User: How can a small helical protein grip a surface where greasy side chains sit among histidines and charged groups? The target is lipid A biosynthesis lauroyl acyltransferase, and the binder has 67 residues.

Target: MRPKLVVDYLVYVTVRLFICAVQATPLSVCAQVSKFLAWLANDIFKIRGKLLDSNLKHAFPELSSQERHKLARRSWYHLCLMVCEIAHAPRKLHDTNWHKFITMKNIHIQIEQALGRRPVVVLLGHFGNFEVMGYCTGMLGFPTYTVARPLDNPFLHKYLEEFRSATGQIILPKQGSAPYIEEVLKQNGTLALLCDQNAGPKGCWVEFLNRPASYHKAISVFSMTSGAPLVFLYMRRTGGPLQFEFGVEGIYDPAECDEPKGVKEVTQWYNEMLERVVRRDPEQYWWVHNRWKDDRPAKRREKEAKRKEAAKLAQAA

Starting binder: MDEEIIKVFAKEYVKYLNFAEAAALAIQWAIDKGGIEDKKEKTKMAKEVFDIVQEVYIAKLDKLEDN

Computed backbone of the complex, before any changes:
Amino acid sequence: MRPKLVVDYLVYVTVRLFICAVQATPLSVCAQVSKFLAWLANDIFKIRGKLLDSNLKHAFPELSSQERHKLARRSWYHLCLMVCEIAHAPRKLHDTNWHKFITMKNIHIQIEQALGRRPVVVLLGHFGNFEVMGYCTGMLGFPTYTVARPLDNPFLHKYLEEFRSATGQIILPKQGSAPYIEEVLKQNGTLALLCDQNAGPKGCWVEFLNRPASYHKAISVFSMTSGAPLVFLYMRRTGGPLQFEFGVEGIYDPAECDEPKGVKEVTQWYNEMLERVVRRDPEQYWWVHNRWKDDRPAKRREKEAKRKEAAKLAQAA
Amino acid sequence: MDEEIIKVFAKEYVKYLNFAEAAALAIQWAIDKGGIEDKKEKTKMAKEVFDIVQEVYIAKLDKLEDN
């Protein structure tokens, strides 16, 4: 028996026991525990504290150190609460009661695009509870194909995949997914993608929240080659646990462009959509991720930093 | 388009369809029946019909809970 598999199984059992404990606990208590865990993670253990403060400082240079500290704690609360919401969703969110948890904003736009005789690409970021959003799209009857990367732990991967597909969301493998994606687009299906994963040095570089960030070019290419509109969705927490606004932030329709848009222009568009949702509720973004990792040559990074500083001075004047 | 007519068709659609399907069929029906060609007017109609379908669907769900 491989020792790695034994460890993976023990981790899986531990996670399952934790999830059971969360499910047995009322959501109001989960919220209080999450506030405590956020305080521990942020103020006591300072988990990824330097990365977290750096990301917040760059995104919101107008905030004081104290304001960034409070925002960091609220972002930890959001992350802890996300886990609780995901654990509770299978027991609490059903096709017979969703209206008690979810309000909808501009969702008619997504439906209108699906009625067109063309594919639709839905975009989202690591904002709000995007896992519950996937769960709810299946539950509400939206026929959606979602690309997902497998977890390294095969037992956890199977468990997570069961959650994601429980309401009818169809999960496509990330590796070797090109034929499946092509087929979805040919059938005028709806493809859902997380747009804010770091694409490395060869990605499309745009300014995200005052800092250069790399986006995968494939998203723009899917729209450009298939004619699919891009619809930016979010699942924003609006109050207490498991209370959400499910909304469309915007739509990009290549059929309404007088001139063809390039990869950078399309990327800039959905980057702006993501900035809008993040600026509205900044605590609901994943600040603990190294989203702005920049492995490009130092000369290029230095040149971009000089241009950014000059632009800031010009804006301040 | 007459809101009462839309409600009649929405009530029928929500009997047999999930929310997304009911909304899609009602919107398509209303656009087709109204002969709407302008994109801005299509989106405006889609919003009006979506809101009605949502209202009707939620009323259905509330009745199920009470029973």

Model: It must cover the greasy parts without stranding the polar ones. All structures and binding effects here are computed, and none has been tested experimentally.

User: Take Phe19→Pro, Ala46→Leu and Asp62→Gly in the binder. Phe19 rests on the target's Trp98 and Met104, Ala46 grazes its His108 and Glu112, and Asp62 hydrogen-bonds to its His99. Is binding up, down or flat?

Model: Far down, by prediction, with no reliable placement of the binder. Proline and glycine may unsettle the helices while removing useful side chains.

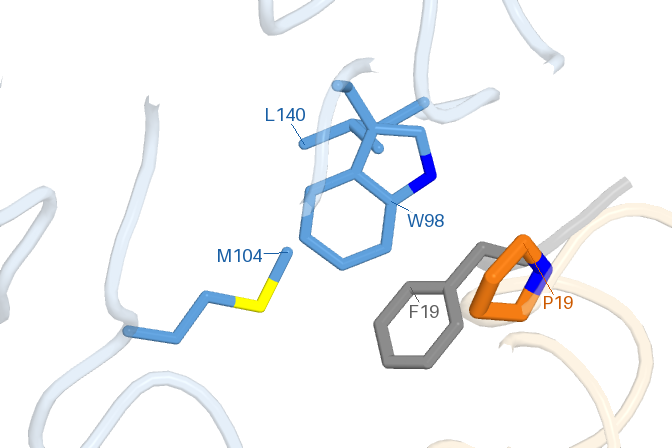
Binder Phe19→Pro near target Trp98, Met104 and Leu140, with the old side chain gray, the new orange and the target blue. In every panel, a dashed line is a polar contact in that particular model; the description keeps to bonds found in a majority of the models.

User: Do Asn18→Gln, Thr43→Ser and Phe50→Trp cost us anything? On the target, Asn18 touches Leu140 and Gly141, Thr43 hydrogen-bonds to Glu112, and Phe50 covers Met104, Ile107, His108 and Ile111.

Model: Yes, predicted binding falls. Yet Ser43 and Trp50 keep the same partners, and Gln18 adds hydrogen bonds to the target's backbone, so the contacts don't explain it.

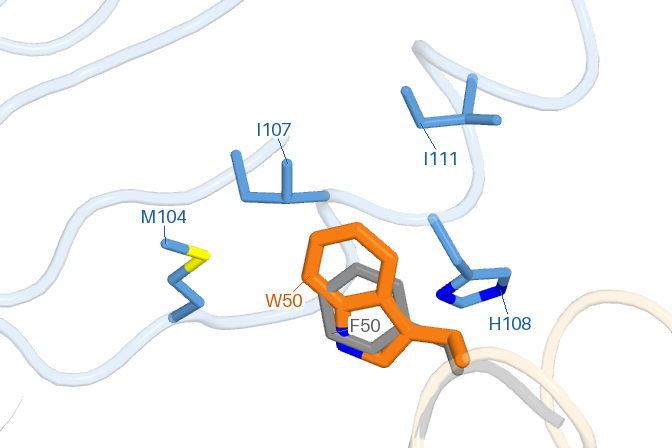
Phe50→Trp beside target Met104, Ile107, His108 and Ile111.

User: Should I prioritize Ala20→Leu with Glu65→Leu? Ala20 meets the target's Gly141 and Phe142 and shares a backbone hydrogen bond with Leu140. Glu65 forms a salt bridge with target Lys100.

Model: No, binding is expected to fall. Leu20 keeps the backbone bond and reaches target Met104, but Leu65 cannot pair with Lys100's charge, a plausible cost.

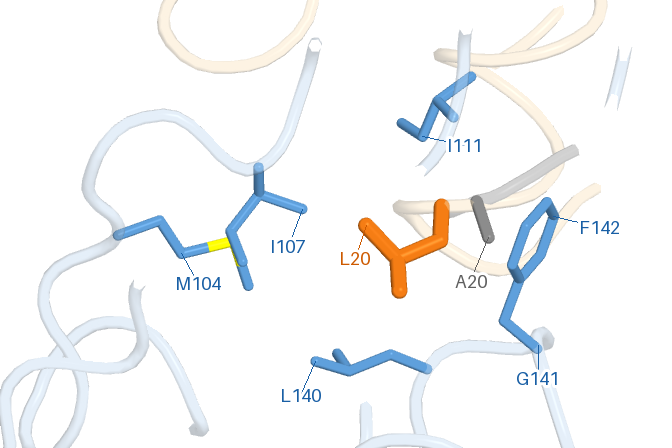
Ala20→Leu near target Met104, Leu140, Gly141 and Phe142.

User: Do Ala20→Val, Thr43→His and Leu64→Glu reduce binding? Ala20 and Thr43 have the hydrogen bonds just described, and Leu64 has no lasting target contact.

Model: No, they increase it in the prediction, and this design becomes the baseline. Both bonds survive, Val20 also nestles against target Leu140, and His43 lies along Glu112. The closer fit may outweigh a salt bridge lost between binder Lys39 and target Asp253, though no single change can be credited.

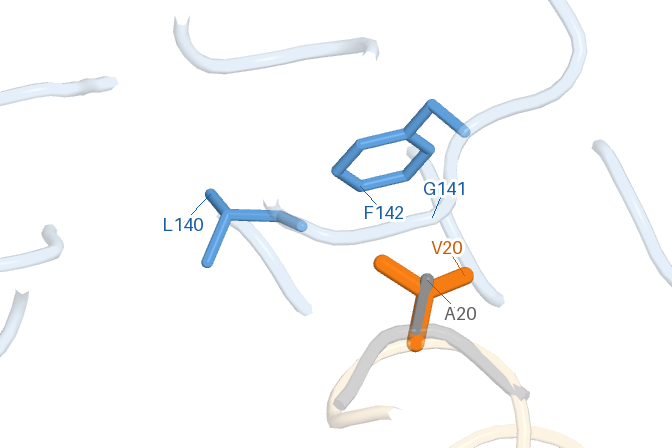
Ala20→Val beside target Leu140, Gly141 and Phe142.

User: What is your verdict on Leu17→Asn with Lys33→Glu: help, hindrance or neither? Both old residues are clear of the target.

Model: A predicted help, and both carry into the new baseline. The replacements also stay clear, so contacts offer no explanation.

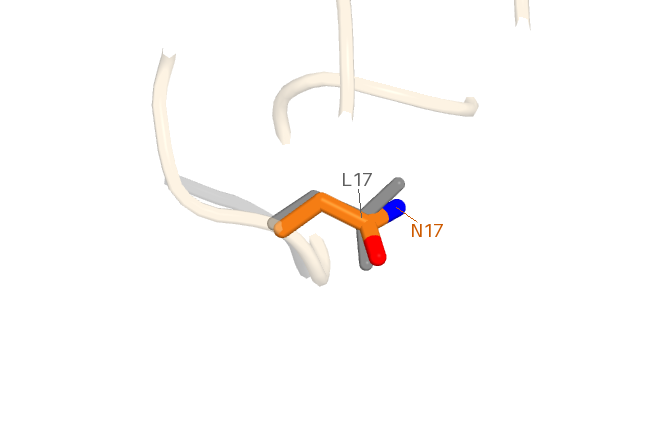
Leu17→Asn, with no target residue close enough to draw.

User: Up, down or flat for Glu12→Lys, His43→Ser and Ile58→Phe? Glu12 is off the interface, His43 holds target Glu112, and Ile58 touches target His99.

Model: Down, as modelled. Phe58 adds contact with target Trp98. Ser43 keeps the hydrogen bond but covers less of Glu112, which may matter.

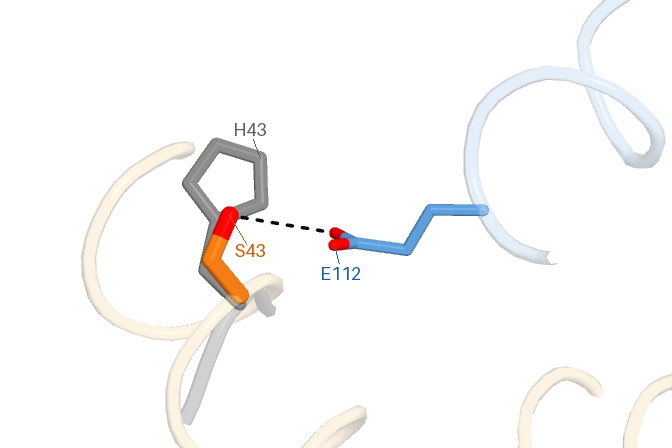
His43→Ser beside target Glu112.

User: Is there a cost to His43→Leu, Gln54→Glu and Tyr57→Leu? Besides His43's hold on the target's Glu112, Gln54 brushes its Met104 and Tyr57 leans on its Trp98.

Model: Yes, a large predicted loss. Leu43 touches target Ile109 and Glu112 but cannot hydrogen-bond. Glu54 and Leu57 only skim Trp98, and binder Leu61 slips off it. Both regions probably suffer.

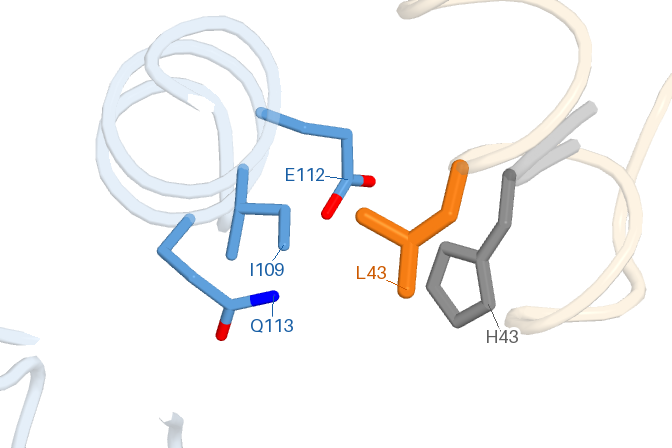
His43→Leu near target Ile109, Glu112 and Gln113.

User: Is a design with Gln28→Lys, Phe50→Val and Glu65→Asp worth prioritizing? On the target, Gln28 meets Leu115, Phe50 spans Ile107, His108 and Ile111, and Glu65 pairs with Lys100.

Model: No, computed binding drops. Asp65 preserves the salt bridge, but Lys28 largely leaves Leu115 and Val50 no longer reaches Ile107. Thinner hydrophobic coverage is a likely cause.

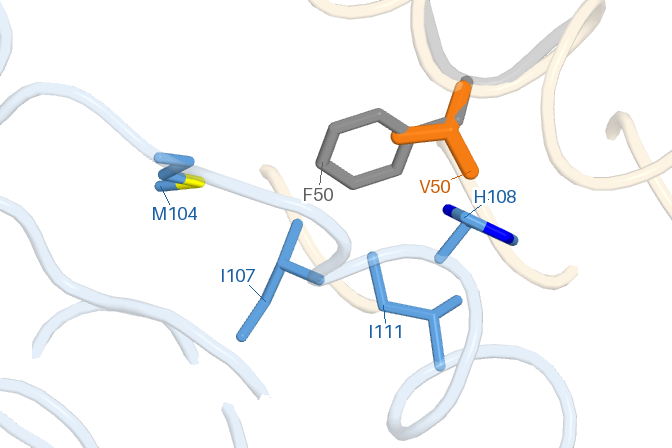
Phe50→Val near target Met104, Ile107, His108 and Ile111.

User: Do Phe9→Arg, Ala24→Leu and Glu48→Leu weaken binding? Only Ala24 touches the target, at Leu115.

Model: No, they are predicted to strengthen it, and all three join the baseline. Leu24 extends across target Ile111, Ala114 and Leu115, and binder Ala23 now meets Ile111. Burying that greasy helix face probably helps, although Arg9 and Leu48 could contribute from outside the interface.

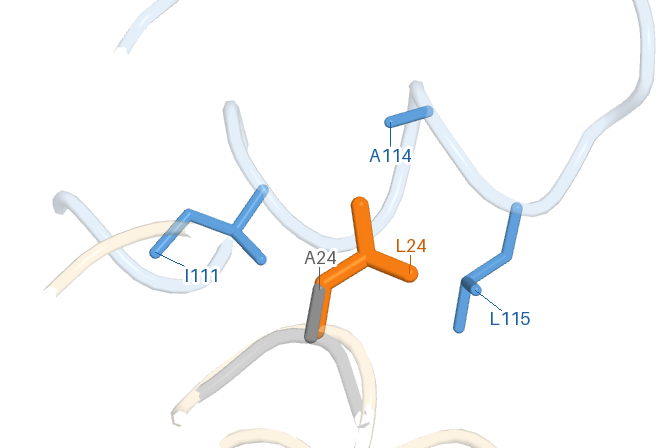
Ala24→Leu beside target Ile111, Ala114 and Leu115.

User: Are Leu24→Ile and His43→Leu a help, a hindrance or neither? Leu24 covers that helix face, and His43 still bonds to target Glu112.

Model: A hindrance, by prediction. Ile24 retains only target Ile111, perhaps because it branches closer to the backbone. Leu43 again gives up the hydrogen bond, and either loss could be responsible.

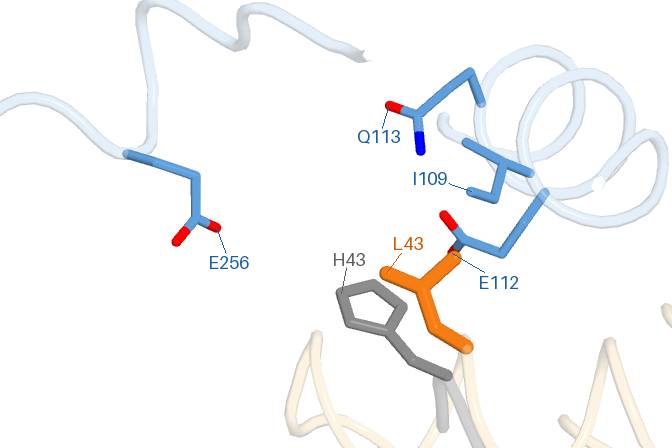
His43→Leu near target Ile109, Glu112, Gln113 and Glu256.

User: Which way does binding go with Phe19→Tyr, Phe50→Val and Leu61→Met? On the target, Phe19 contacts Trp98, Met104 and Leu140; Phe50 spans Ile107, His108 and Ile111; and Leu61 meets Thr96, Trp98 and His99.

Model: Sharply down in the prediction. Tyr19 keeps only Trp98, Met61 keeps only Thr96, and Val50 loses Ile107. Tyrosine's hydroxyl may suit these greasy surroundings poorly, but all three positions lose contact together.

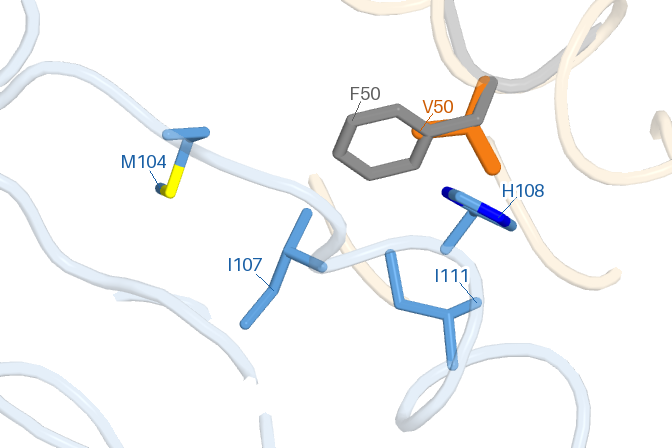
Phe50→Val with target Met104, Ile107, His108 and Ile111.

User: Do we give up anything with Ile6→Val, His43→Asp and Ile58→Phe? Ile6 is away from the target, His43 bonds to its Glu112, and Ile58 sits against its His99.

Model: Yes, modelled binding declines. Phe58 again reaches target Trp98, but Asp43 puts a negative charge beside Glu112, probably trading a hydrogen bond for repulsion.

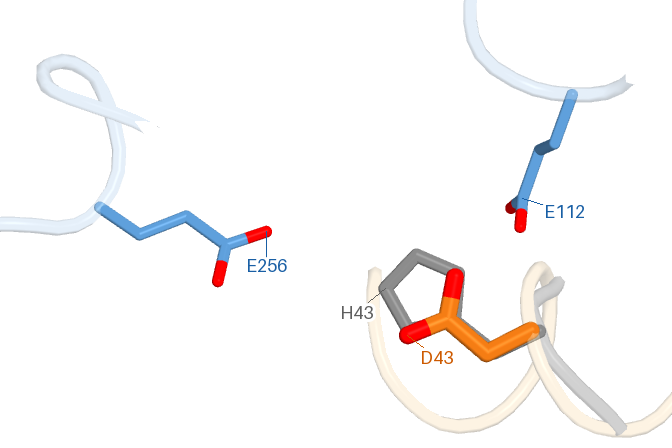
His43→Asp near target Glu112 and Glu256.

User: Should Val20→Ala, Ala46→Lys and Leu61→Glu be a priority? On the target, Val20 fits against Leu140, Gly141 and Phe142, Ala46 touches Glu112, and Leu61 meets Thr96, Trp98 and His99.

Model: No, expected binding falls steeply, and the complex cannot be modelled with confidence. The starting binder tolerated Ala20, so suspicion falls more on crowding by Lys46 or on Glu61's charge against target Trp98.

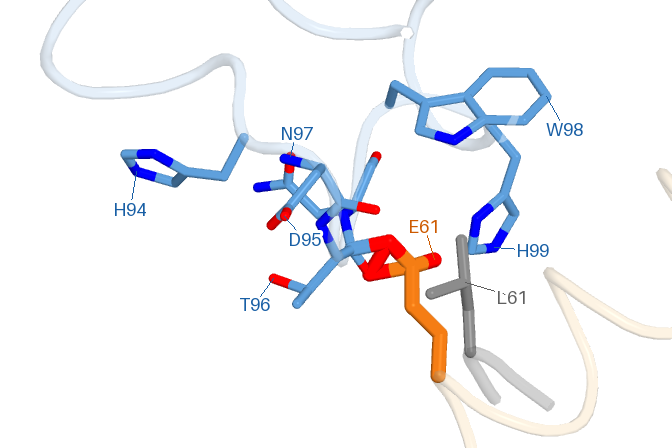
Leu61→Glu near target Thr96, Trp98 and His99.

User: Do Lys39→Val, His43→Tyr and Gln54→Trp lower binding? Lys39 skims the target's Ala255 and Glu256, His43 holds its Glu112, and Gln54 brushes its Met104.

Model: Yes, greatly, according to the prediction. No dependable bound arrangement emerges. The larger rings may not fit, but there are no contacts to check that against.

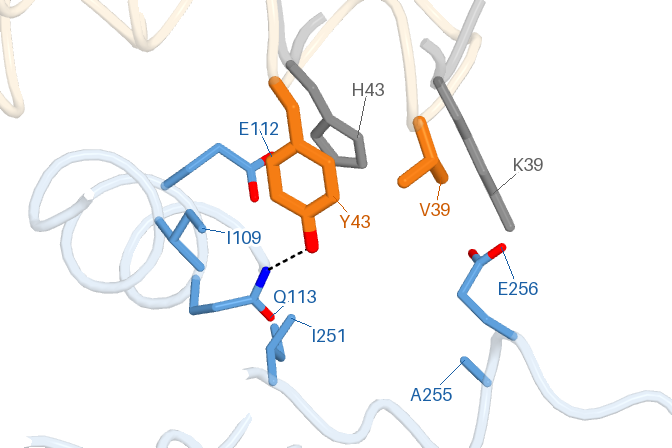
His43→Tyr and Lys39→Val near target Ile109, Glu112, Ala255 and Glu256.

User: And your verdict on Val20→Met, Lys47→Arg and Glu65→Met? Val20 sits against the target's Leu140, Gly141 and Phe142, Lys47 lies on its His108, and Glu65 pairs with its Lys100.

Model: A predicted hindrance. Arg47 stays on His108. Met20 keeps the backbone bond but shifts its side-chain contact from target Leu140 to Pro143, and Met65 forfeits the salt bridge. Either could explain the decline.

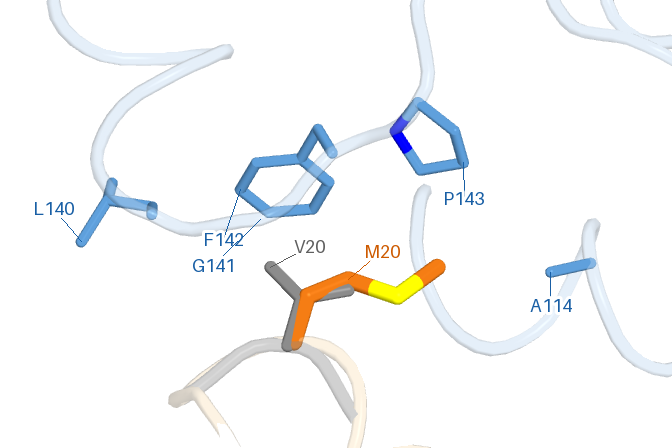
Val20→Met near target Leu140, Gly141, Phe142 and Pro143.

User: Which design comes out best, and what does this target want?

Model: The best carries Phe9→Arg, Leu17→Asn, Ala20→Val, Ala24→Leu, Lys33→Glu, Thr43→His, Glu48→Leu and Leu64→Glu. It is predicted to bind far better than the start, with a confidently modelled interface.

Best binder: MDEEIIKVRAKEYVKYNNFVEAALLAIQWAIDEGGIEDKKEKHKMAKLVFDIVQEVYIAKLDKEEDN

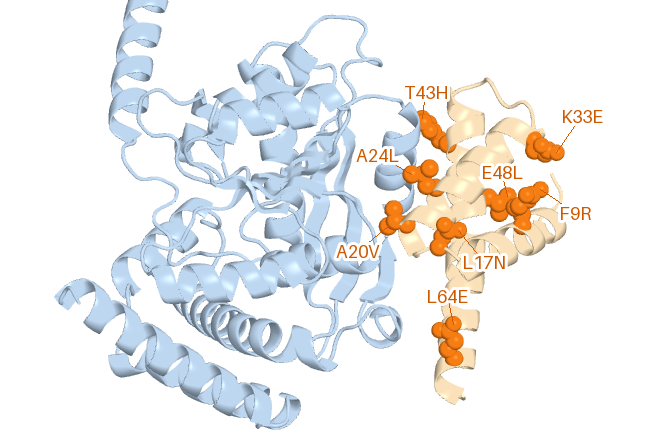
The final complex, with the target pale blue, the binder pale orange and the changed side chains as orange spheres.

Changes always came in groups, so these preferences are inferences. The predictions favor well-fitted hydrophobic side chains on the binder: Phe19, Tyr57 and Leu61 around target Trp98, Phe50 over Ile107, His108 and Ile111, and Leu24 across Ile111, Ala114 and Leu115. At binder position 20 they favor a compact valine, with its backbone bonded to target Leu140.

They also favor matched polar partners: binder His43 for target Glu112, Asp62 for His99, and an acid at 65 for Lys100. They disfavor designs that put a greasy or acidic residue at 43, strip the charge from 65, shrink the rings at 50 or 57, or bring proline, glycine or a buried charge into the contacting helices. Extra bulk or added contacts alone do not ensure better predicted binding.